# Fitting a nanobody to the strands of a Bacillus DUF4183 protein

The surface this nanobody covers is a patch of beta strands and neighbouring loops on a DUF4183 domain-containing protein from Bacillus. It offers backbone groups for hydrogen bonding, with aromatic, aliphatic and acidic side chains among them. The structures and binding effects here all come from a model, so experiments could tell a different story.

The target sequence: MYISSTGQVGGLLNLSTLRIDLMNKTVETQVVNLLIFDTSVSPKATVFDETFNMPASSGTFRNFTPTIFPDQYEVVIRANTPNIVPFITGTAGVIGTLDANATFKSGDFFRWELPGAIVEL

The starting nanobody: EVQLVESGGGLVQPGGSLRLSCAASGFTVSDYSMSWVRQAPGKGLEWVSYIYAKDGRTNYADSVKGRFTISRDNSKNTLYLQMNSLRAEDTASYYCARPGVSSDGGPVWGQGTLVTVSS

Computed backbone of the complex, before any changes:
Amino acid sequence: MYISSTGQVGGLLNLSTLRIDLMNKTVETQVVNLLIFDTSVSPKATVFDETFNMPASSGTFRNFTPTIFPDQYEVVIRANTPNIVPFITGTAGVIGTLDANATFKSGDFFRWELPGAIVEL
Amino acid sequence: EVQLVESGGGLVQPGGSLRLSCAASGFTVSDYSMSWVRQAPGKGLEWVSYIYAKDGRTNYADSVKGRFTISRDNSKNTLYLQMNSLRAEDTASYYCARPGVSSDGGPVWGQGTLVTVSS
């Protein structure tokens, strides 16, 4: 399976929502797993774990809005292909002002491959 | 449809105990960090406790540490808050909450259950 990670990120400035945009750049349906960790505890703790299908050549997104945002976090995307392209934006405050420190373009991710596969839904 | 329903509130004397329940439907509670939040009369929301997804580690506000215990029963898809050594300042409406993760949604809240600690 293929892993894309933000690494540890500081949750400063009253961050209220992470929007995680994903694009399946393949011609097949792909199984994708989205994980969000609280990294302010050791070992890191899962705060969100969802597995879903992405149709061929499709985009999707998730808005993660916890009641309490972790002080430090990591977003991890897992797939059976390297061709799931992520983009993350963070927003702060009631009106949803963009927070540049919570913006992650595809090139900002650490990527590696591990043995095994994501189980189909 | 995603839904949270709290129950178990009531009138209790100082030093007493209550157990709150939060029945969840439309999602699996162990896939999300889940929270208890309270609102005292005339005050803002105060975070009480949460339980992490998967491994079920817990965290508590300083005001309730050692007295309250959050837990969940995955077979019943239900979140609990055991409240011991209750004090007058614990009087509040208690809400369970799940993070918002839908395309258009914020956090999911229950209707609340009232706890009154009074002689």
């Amino acid at each position: 399976m293929y892993i894309s990670s933000t690494g540890q990120v500081g949750g400063l400035l009253n961050l209220s929502t992470l929007r995680i945009d994903l694009m399946n750049k393949t011609v097949e349906t792909q199984v994708v797993n989205l994980l969000i960790f609280d990294t302010s505890v050791s070992p890191k703790a899962t705060v969100f774990d969802e597995t879903f299908n992405m149709p061929a050549s499709s985009g999707t997104f998730r808005n993660f809005t916890p009641t309490i945002f972790p002080d430090q976090y990591e977003v991890v995307i897992r797939a059976n292909t390297p061709n799931i392209v992520p983009f993350i934006t963070g927003t702060a405050g009631v009106i949803g002002t963009l927070d540049a420190n919570a913006t992650f373009k595809s090139g900002d991710f650490f990527r590696w491959e591990l043995p095994g596969a994501i189980v189909e839904l | 449809e995603v839904q949270l329903v709290e129950s178990g509130g009531g009138l209790v004397q100082p030093g007493g105990s209550l157990r709150l329940s939060c029945a969840a439907s439309g999602f699996t509670v162990s896939d999300y960090s889940m929270s208890w939040v309270r609102q005292a009369p005339g005050k803002g929301l105060e975070w009480v406790s949460y339980i992490y997804a998967k491994d079920g580690r817990t965290n508590y506000a300083d005001s309730v540490k050692g007295r309250f215990t959050i837990s969940r029963d995955n077979s019943k898809n239900t979140l609990y808050l055991q409240m011991n050594s209750l004090r007058a300042e614990d009087t509040a409406s208690y809400y369970c909450a799940r993070p918002g993760v839908s395309s258009d949604g914020g956090p999911v809240w229950g209707q609340g259950t009232l706890v009154t600690v009074s002689s």

Numbering runs sequentially along each chain, without an antibody scheme. Initially, the binder's CDR1 and CDR2 loops gather around the target's Pro43 to Asp49, while CDR3 follows the target's Phe61 to Thr67. Each step alters the parent sequence, meaning the best design so far, and is compared with it.

## 1. Positions 100 and 102

Lysine in place of Gly100, with aspartate in place of Ser102, makes a better binder: agree or disagree? Disagree, as predicted binding is far worse. In the parent, these CDR3 residues make a backbone hydrogen bond with the target's Thr65 and graze its Asn63, respectively. The variant cannot be placed reliably, and neither substitution can be blamed alone.

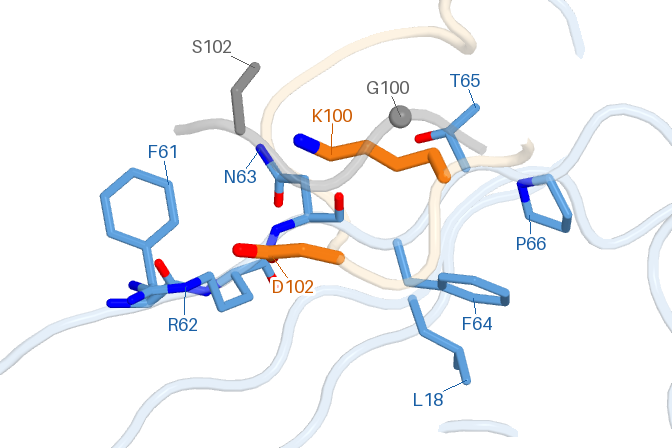
Lysine at 100 and aspartate at 102, overlaid on the parent's pose near the target's Phe61 to Pro66, with old side chains gray, new ones orange and target residues blue. Dashes in these pictures mark polar contacts in a single prediction; some don't hold up in repeat predictions, and the text doesn't count them.

## 2. Position 33

Is the variant with proline in place of Ser33 predicted to bind better? No, worse, and its pose is uncertain. This CDR1 serine rests against the target's Val47 and hydrogen-bonds to its backbone. Proline has neither a backbone NH nor a hydroxyl, which probably undermines that pairing.

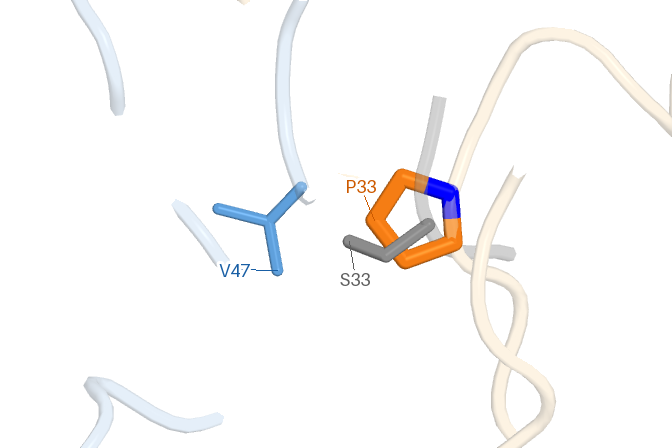
Proline in place of Ser33, beside the target's Val47.

## 3. Positions 102 and 103

With glycine in place of Ser102 and glutamate in place of Ser103, would the binder hold on more firmly? Yes, the model expects so. Position 102 still only brushes the target's Asn63, while position 103 stays against its Phe61 and gives up a hydrogen bond to Asn63. These contacts do not explain the gain, and the credit belongs to the pair. Both substitutions enter the parent sequence.

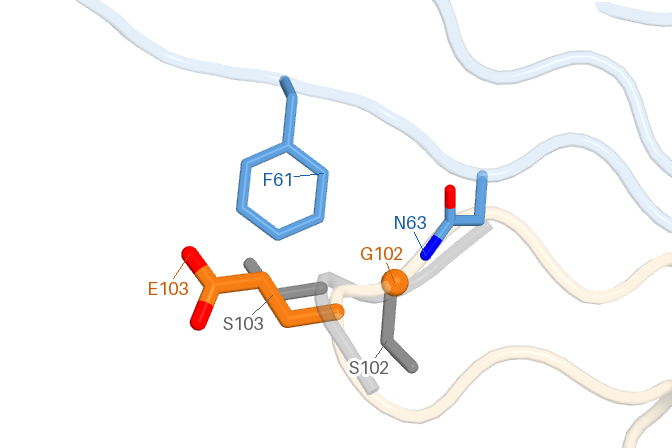
Glycine at 102 and glutamate at 103, with the target's Phe61 and Asn63.

## 4. Position 52

What does glycine in place of Tyr52 do to binding? It weakens predicted binding sharply, leaving no dependable pose. This CDR2 tyrosine lies across the target's Asp38, Ala45 and Val47 and hydrogen-bonds to Asp38. Glycine has no side chain for either job.

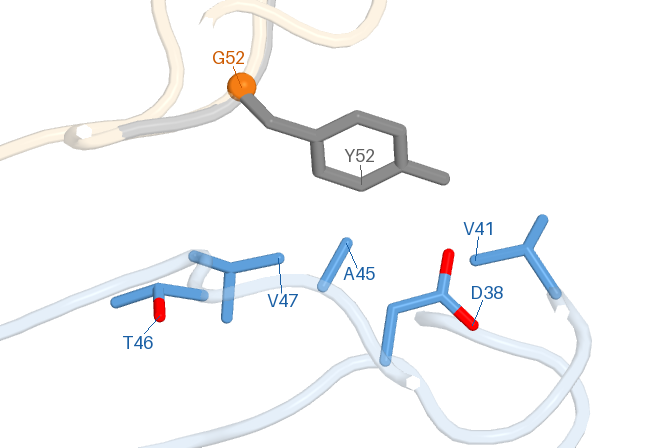
Glycine at 52, overlaid on the parent's pose near the target's Asp38, Ala45 and Val47.

## 5. Positions 52 and 53

What is the effect of phenylalanine in place of Tyr52 plus glycine in place of Ala53? Negative, and strongly so in the model, which cannot settle on a pose. Phenylalanine lacks the hydroxyl that reaches the target's Asp38. Glycine removes a methyl from a residue that sits against the target's Thr46 and Val47. Either loss could matter.

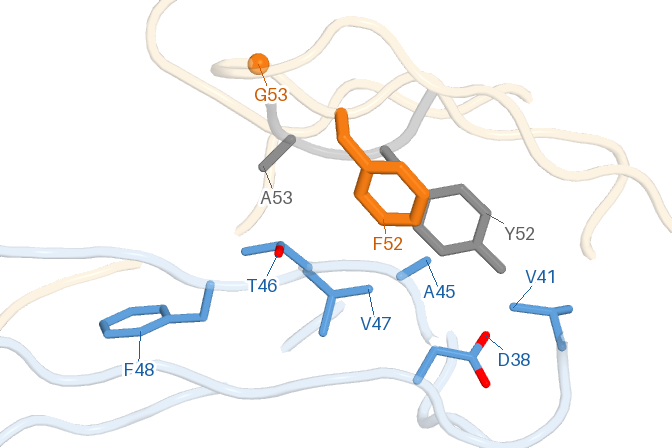
Phenylalanine at 52 and glycine at 53, near the target's Asp38, Thr46 and Val47.

## 6. Position 52

Does leucine in place of Tyr52 leave the target more firmly bound? No, far less firmly by prediction, with no trustworthy pose. Leucine is hydrophobic, but it offers neither a flat ring for the target's Ala45 and Val47 nor a donor for its Asp38.

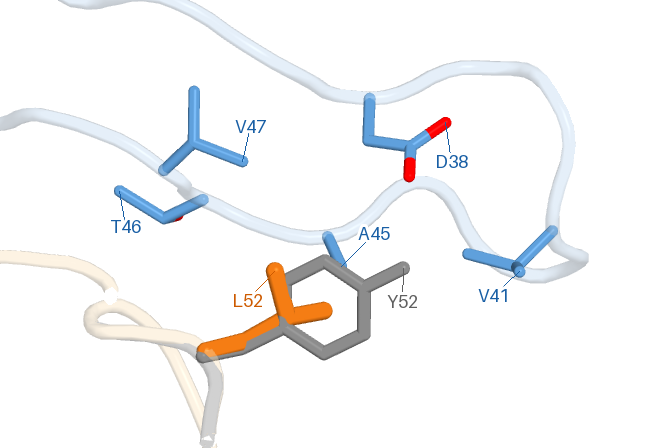
Leucine at 52, overlaid on the parent's pose by the target's Asp38, Ala45 and Val47.

## 7. Position 52

Would you agree that asparagine in place of Tyr52 improves on the parent? The model disagrees: binding is far worse and the placement unclear. Asparagine can donate a hydrogen bond, but is probably too short to reach the target's Asp38 while covering its Val47.

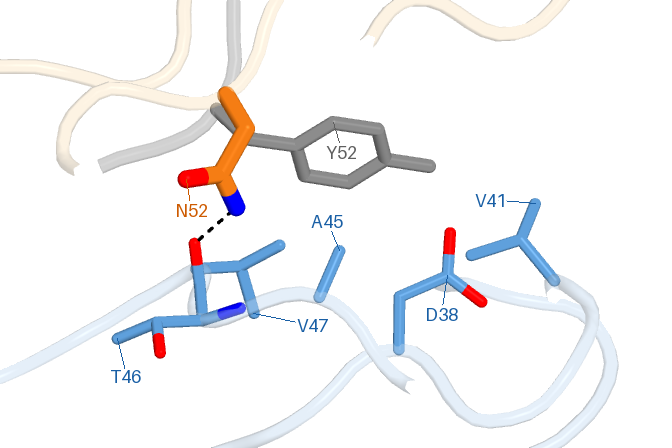
Asparagine at 52, near the target's Asp38, Ala45 and Val47.

## 8. Position 103

Is valine in place of Glu103 predicted to give the better binder? No, a worse one. Valine still touches the target's Phe61, but the binder's Val101 loses contact with the target's Phe64. A side chain that branches so close to the backbone may shift the loop.

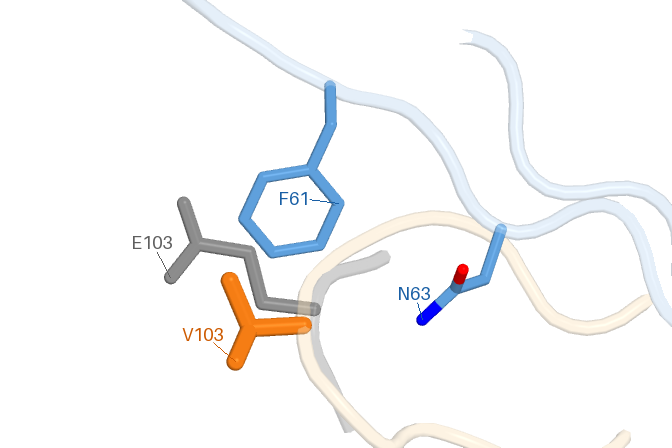
Valine at 103, with the target's Phe61 and Asn63.

## 9. Position 100

Would aspartate in place of Gly100 tighten the binder's grip? No, the computed grip is looser and the pose doubtful. Gly100 pairs backbone to backbone with the target's Thr65. That close approach may leave little room for a side chain, which would also fit the lysine result in step 1.

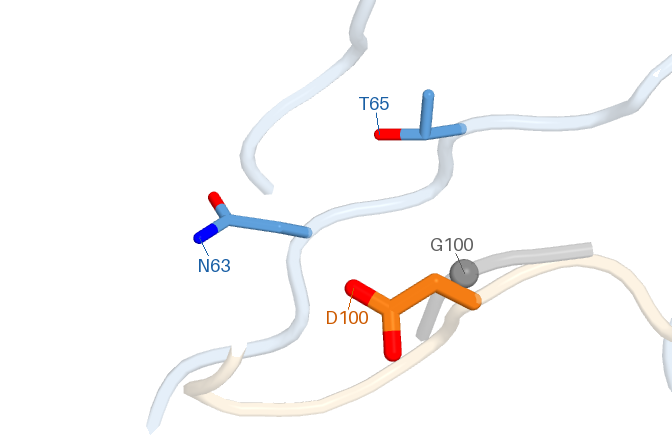
Aspartate at 100, near the target's Asn63 and Thr65.

## 10. Position 57

How does binding respond to alanine in place of Arg57? It is predicted to weaken greatly, and no convincing pose emerges. This CDR2 arginine hydrogen-bonds to the backbone of the target's Pro43 and Lys44 and leans on its Pro43 and Ala45. A methyl group has neither that reach nor those donors.

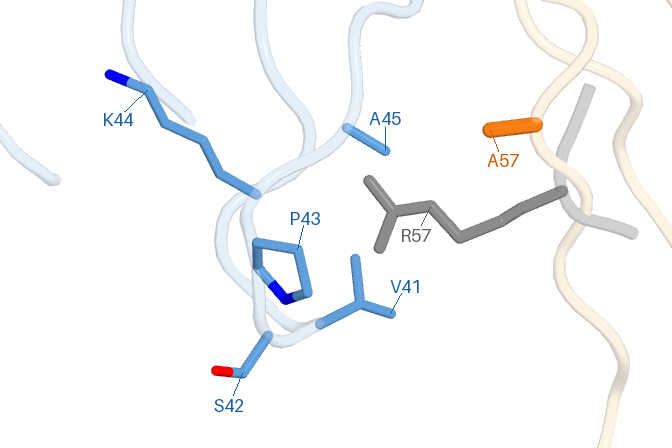
Alanine at 57, by the target's Val41 to Ala45.

## 11. Position 107

Is serine in place of Pro107 positive, negative or neutral? Negative, the model says. This CDR3 proline sits against the target's Thr65 and Thr67, and serine trades that packing for a hydrogen bond to the Thr65 backbone. The binder's Val101 also picks up the target's Arg62, and its Gly102 bonds to the target's Asn63. The lost nonpolar contact appears to outweigh these additions.

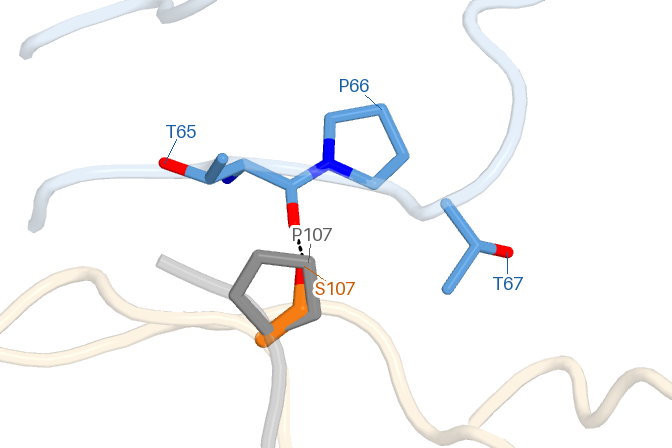
Serine at 107, with the target's Thr65, Pro66 and Thr67.

## 12. Position 103

Is the target held more firmly with tryptophan in place of Glu103? No, predicted binding falls steeply and the pose is unresolved. Glutamate lies against the target's Phe61, where an aromatic partner might seem natural. The rigid double ring may simply be too bulky.

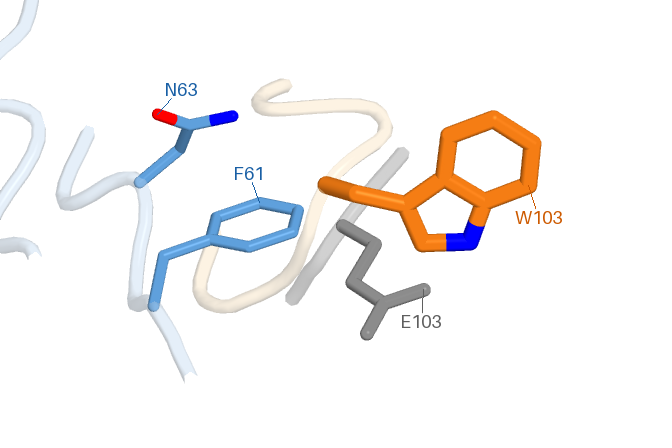
Tryptophan at 103, near the target's Phe61 and Asn63.

## 13. Position 52

Phenylalanine in place of Tyr52, on its own, beats the parent: true or false? False, as modelled binding is far worse, without a reliable pose. Only the hydroxyl is removed, which points to its bond with the target's Asp38. The Ala53 substitution in step 5 is therefore not needed for a large drop.

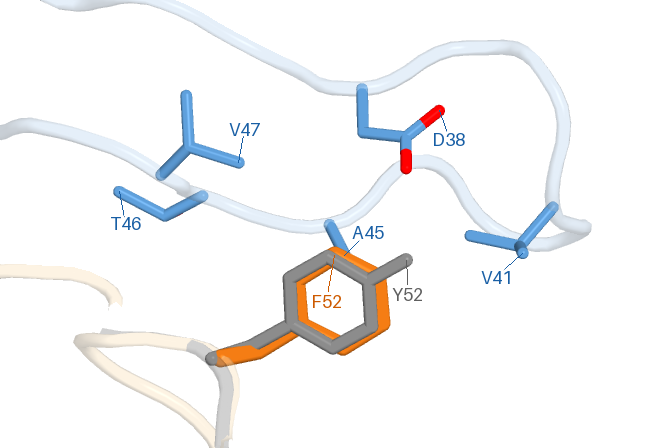
Phenylalanine at 52, overlaid on the parent's pose near the target's Asp38, Ala45 and Val47.

## 14. Position 107

Is isoleucine in place of Pro107 predicted to bind better? Yes, and it joins the parent sequence. Isoleucine keeps the packing against the target's Thr65 and Thr67. The binder's Ser35 now nestles against that Thr67 as Trp109 leaves it, the backbone bond to the target's Asn63 passes from Val101 to Gly102, and Ala53 slips off the target's Val47.

The binder's Val101 also gains the target's Arg62. Since the Arg62 contact and the Gly102 bond both appear with serine too, the likelier advantage is a larger nonpolar side chain over the threonines.

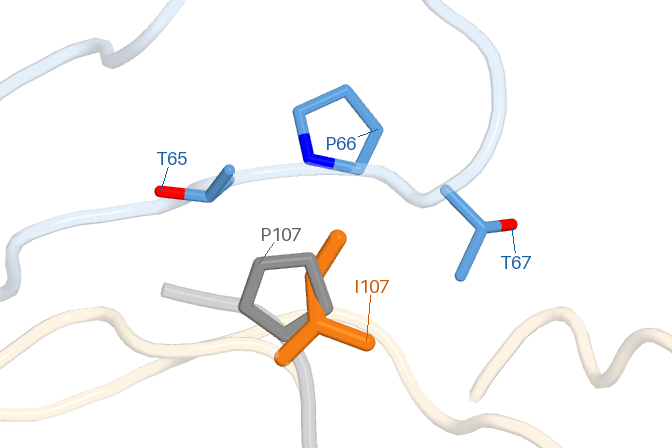
Isoleucine at 107, with the target's Thr65, Pro66 and Thr67.

## 15. Position 52

Would the binder hold on better with serine in place of Tyr52? No, the prediction is much weaker binding, with no clear placement. Serine keeps a hydroxyl, but lacks the ring that carries it out to the target's Asp38 and covers its Ala45 and Val47.

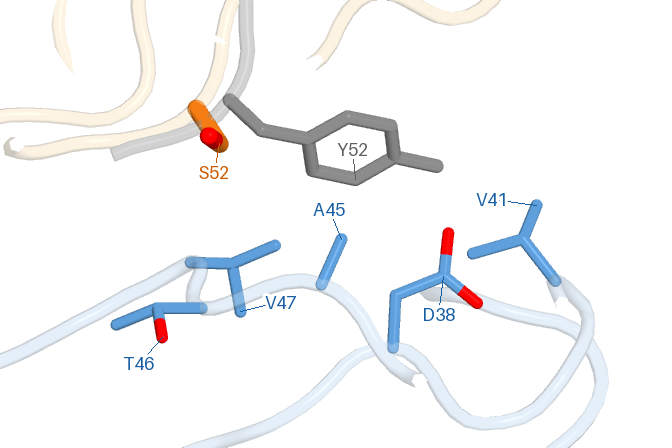
Serine at 52, near the target's Asp38, Ala45 and Val47.

## 16. Position 52

What does phenylalanine in place of Tyr52 do now that the parent carries Ile107? It again weakens predicted binding greatly, though this time there is a pose to inspect. The ring still touches the target's Asp38, Ala45 and Val47 and adds its Val41, but the hydrogen bond to Asp38 is gone. The binder's Asp31 also loses its backbone bond with the target's Asp49, and Val101 leaves the target's Arg62. Packing alone seems insufficient here.

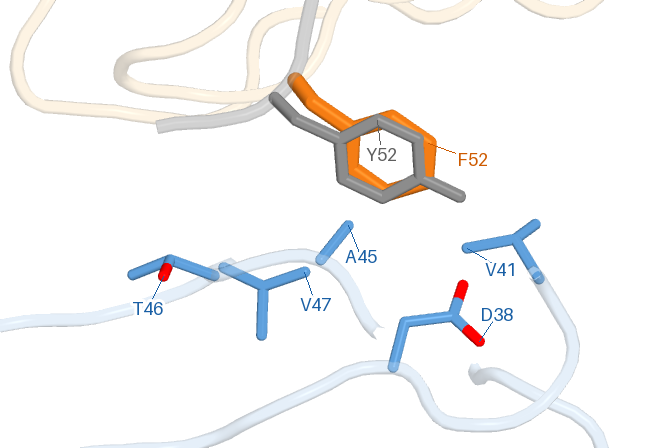
Phenylalanine at 52, among the target's Asp38, Val41, Ala45 and Val47.

## 17. Position 101

What is the effect of serine in place of Val101? Positive, by prediction, so it is carried forward. This CDR3 valine touches the target's Phe48, Arg62 and Phe64. Serine keeps only Phe48 of those, but hydrogen-bonds to the target's Glu50 and takes back the backbone bond with its Asn63 from Gly102.

The binder's Tyr32 also meets and hydrogen-bonds to that Glu50, and Ala53 returns to the target's Val47. Giving the carboxylate polar partners plausibly repays the lost hydrophobic contact.

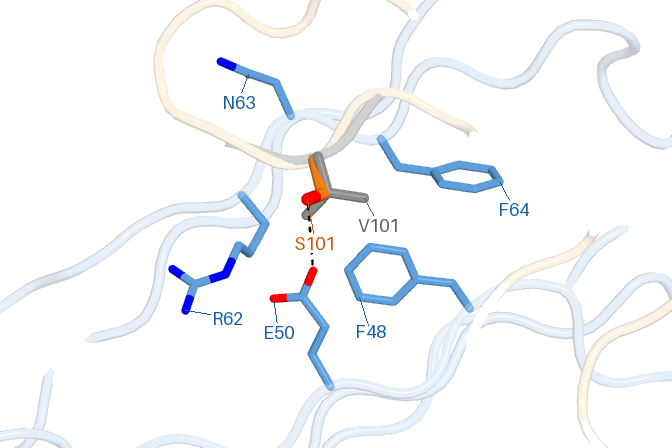
Serine at 101, with the target's Phe48, Glu50, Arg62, Asn63 and Phe64.

## 18. Position 57

Does threonine in place of Arg57 leave the target more firmly bound? No, far less firmly in the model. Threonine makes no lasting contact where arginine reaches the target's Pro43, Lys44 and Ala45. Among other shifts, the binder's Ser101 loses its bond to the target's Glu50. As with alanine, the side chain is probably too short.

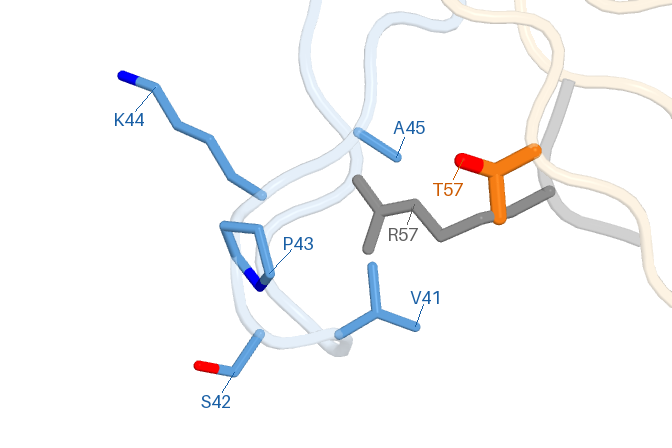
Threonine at 57, by the target's Val41 to Ala45.

## 19. Position 33

Tryptophan in place of Ser33 makes a better binder: agree or disagree? Disagree, as predicted binding is worse. Tryptophan spreads over the target's Val47, Phe64, Pro66, Ile68 and Pro70, but loses serine's hydrogen bonds to Val47. The binder's Asp31, Tyr32 and Ala53 also lose contacts with the target's Asp49, Phe48 and Val47, respectively. The extra bulk seems to pry CDR1 from the strand.

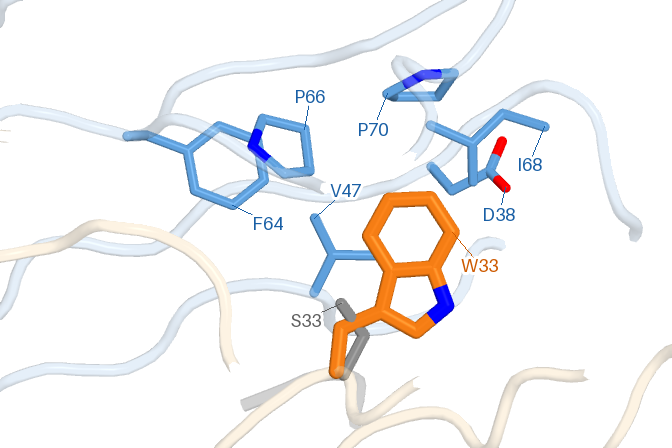
Tryptophan at 33, among the target's Val47, Phe64, Pro66, Ile68 and Pro70.

## What this target wants

The best design comes from step 17 and carries Ser101, Gly102, Glu103 and Ile107, all in CDR3. It is predicted to bind far better than the starting nanobody, with a confidently modelled interface.

Its sequence: EVQLVESGGGLVQPGGSLRLSCAASGFTVSDYSMSWVRQAPGKGLEWVSYIYAKDGRTNYADSVKGRFTISRDNSKNTLYLQMNSLRAEDTASYYCARPGSGEDGGIVWGQGTLVTVSS

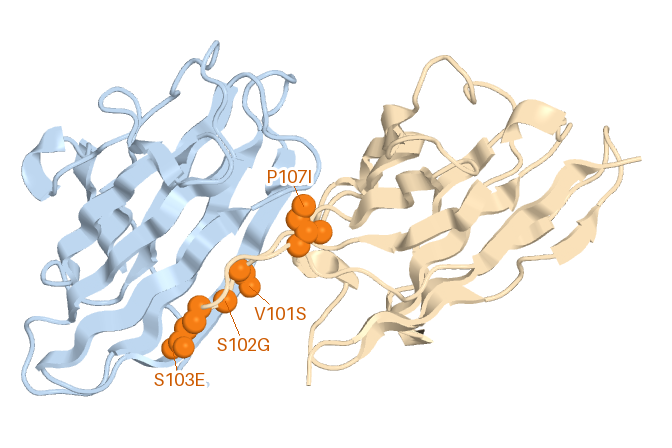
The final complex, with the target pale blue, the binder pale orange and side chains that differ from the start as orange spheres.

The predictions favor keeping two long CDR2 side chains. Tyr52 supplies both a ring for the target's Ala45 and Val47 and a hydroxyl for its Asp38, while Arg57 reaches the backbone of the target's Pro43 and Lys44. They also favor small residues where the backbones pair, with Ser33 against the target's Val47 and Gly100 against its Thr65.

Elsewhere in CDR3, the model prefers a small hydrogen-bond donor at 101 for the target's Glu50 and a substantial nonpolar side chain at 107 over its Thr65 and Thr67. Glutamate at 103, alongside Gly102, does better by the target's Phe61 than valine or tryptophan.

The predictions argue against replacing Tyr52, shortening Arg57, putting a charge at 100, or placing proline or bulk at 33. On this surface, extra hydrophobic contact does not appear to make up for losing a well-placed hydrogen bond at 33 or 52.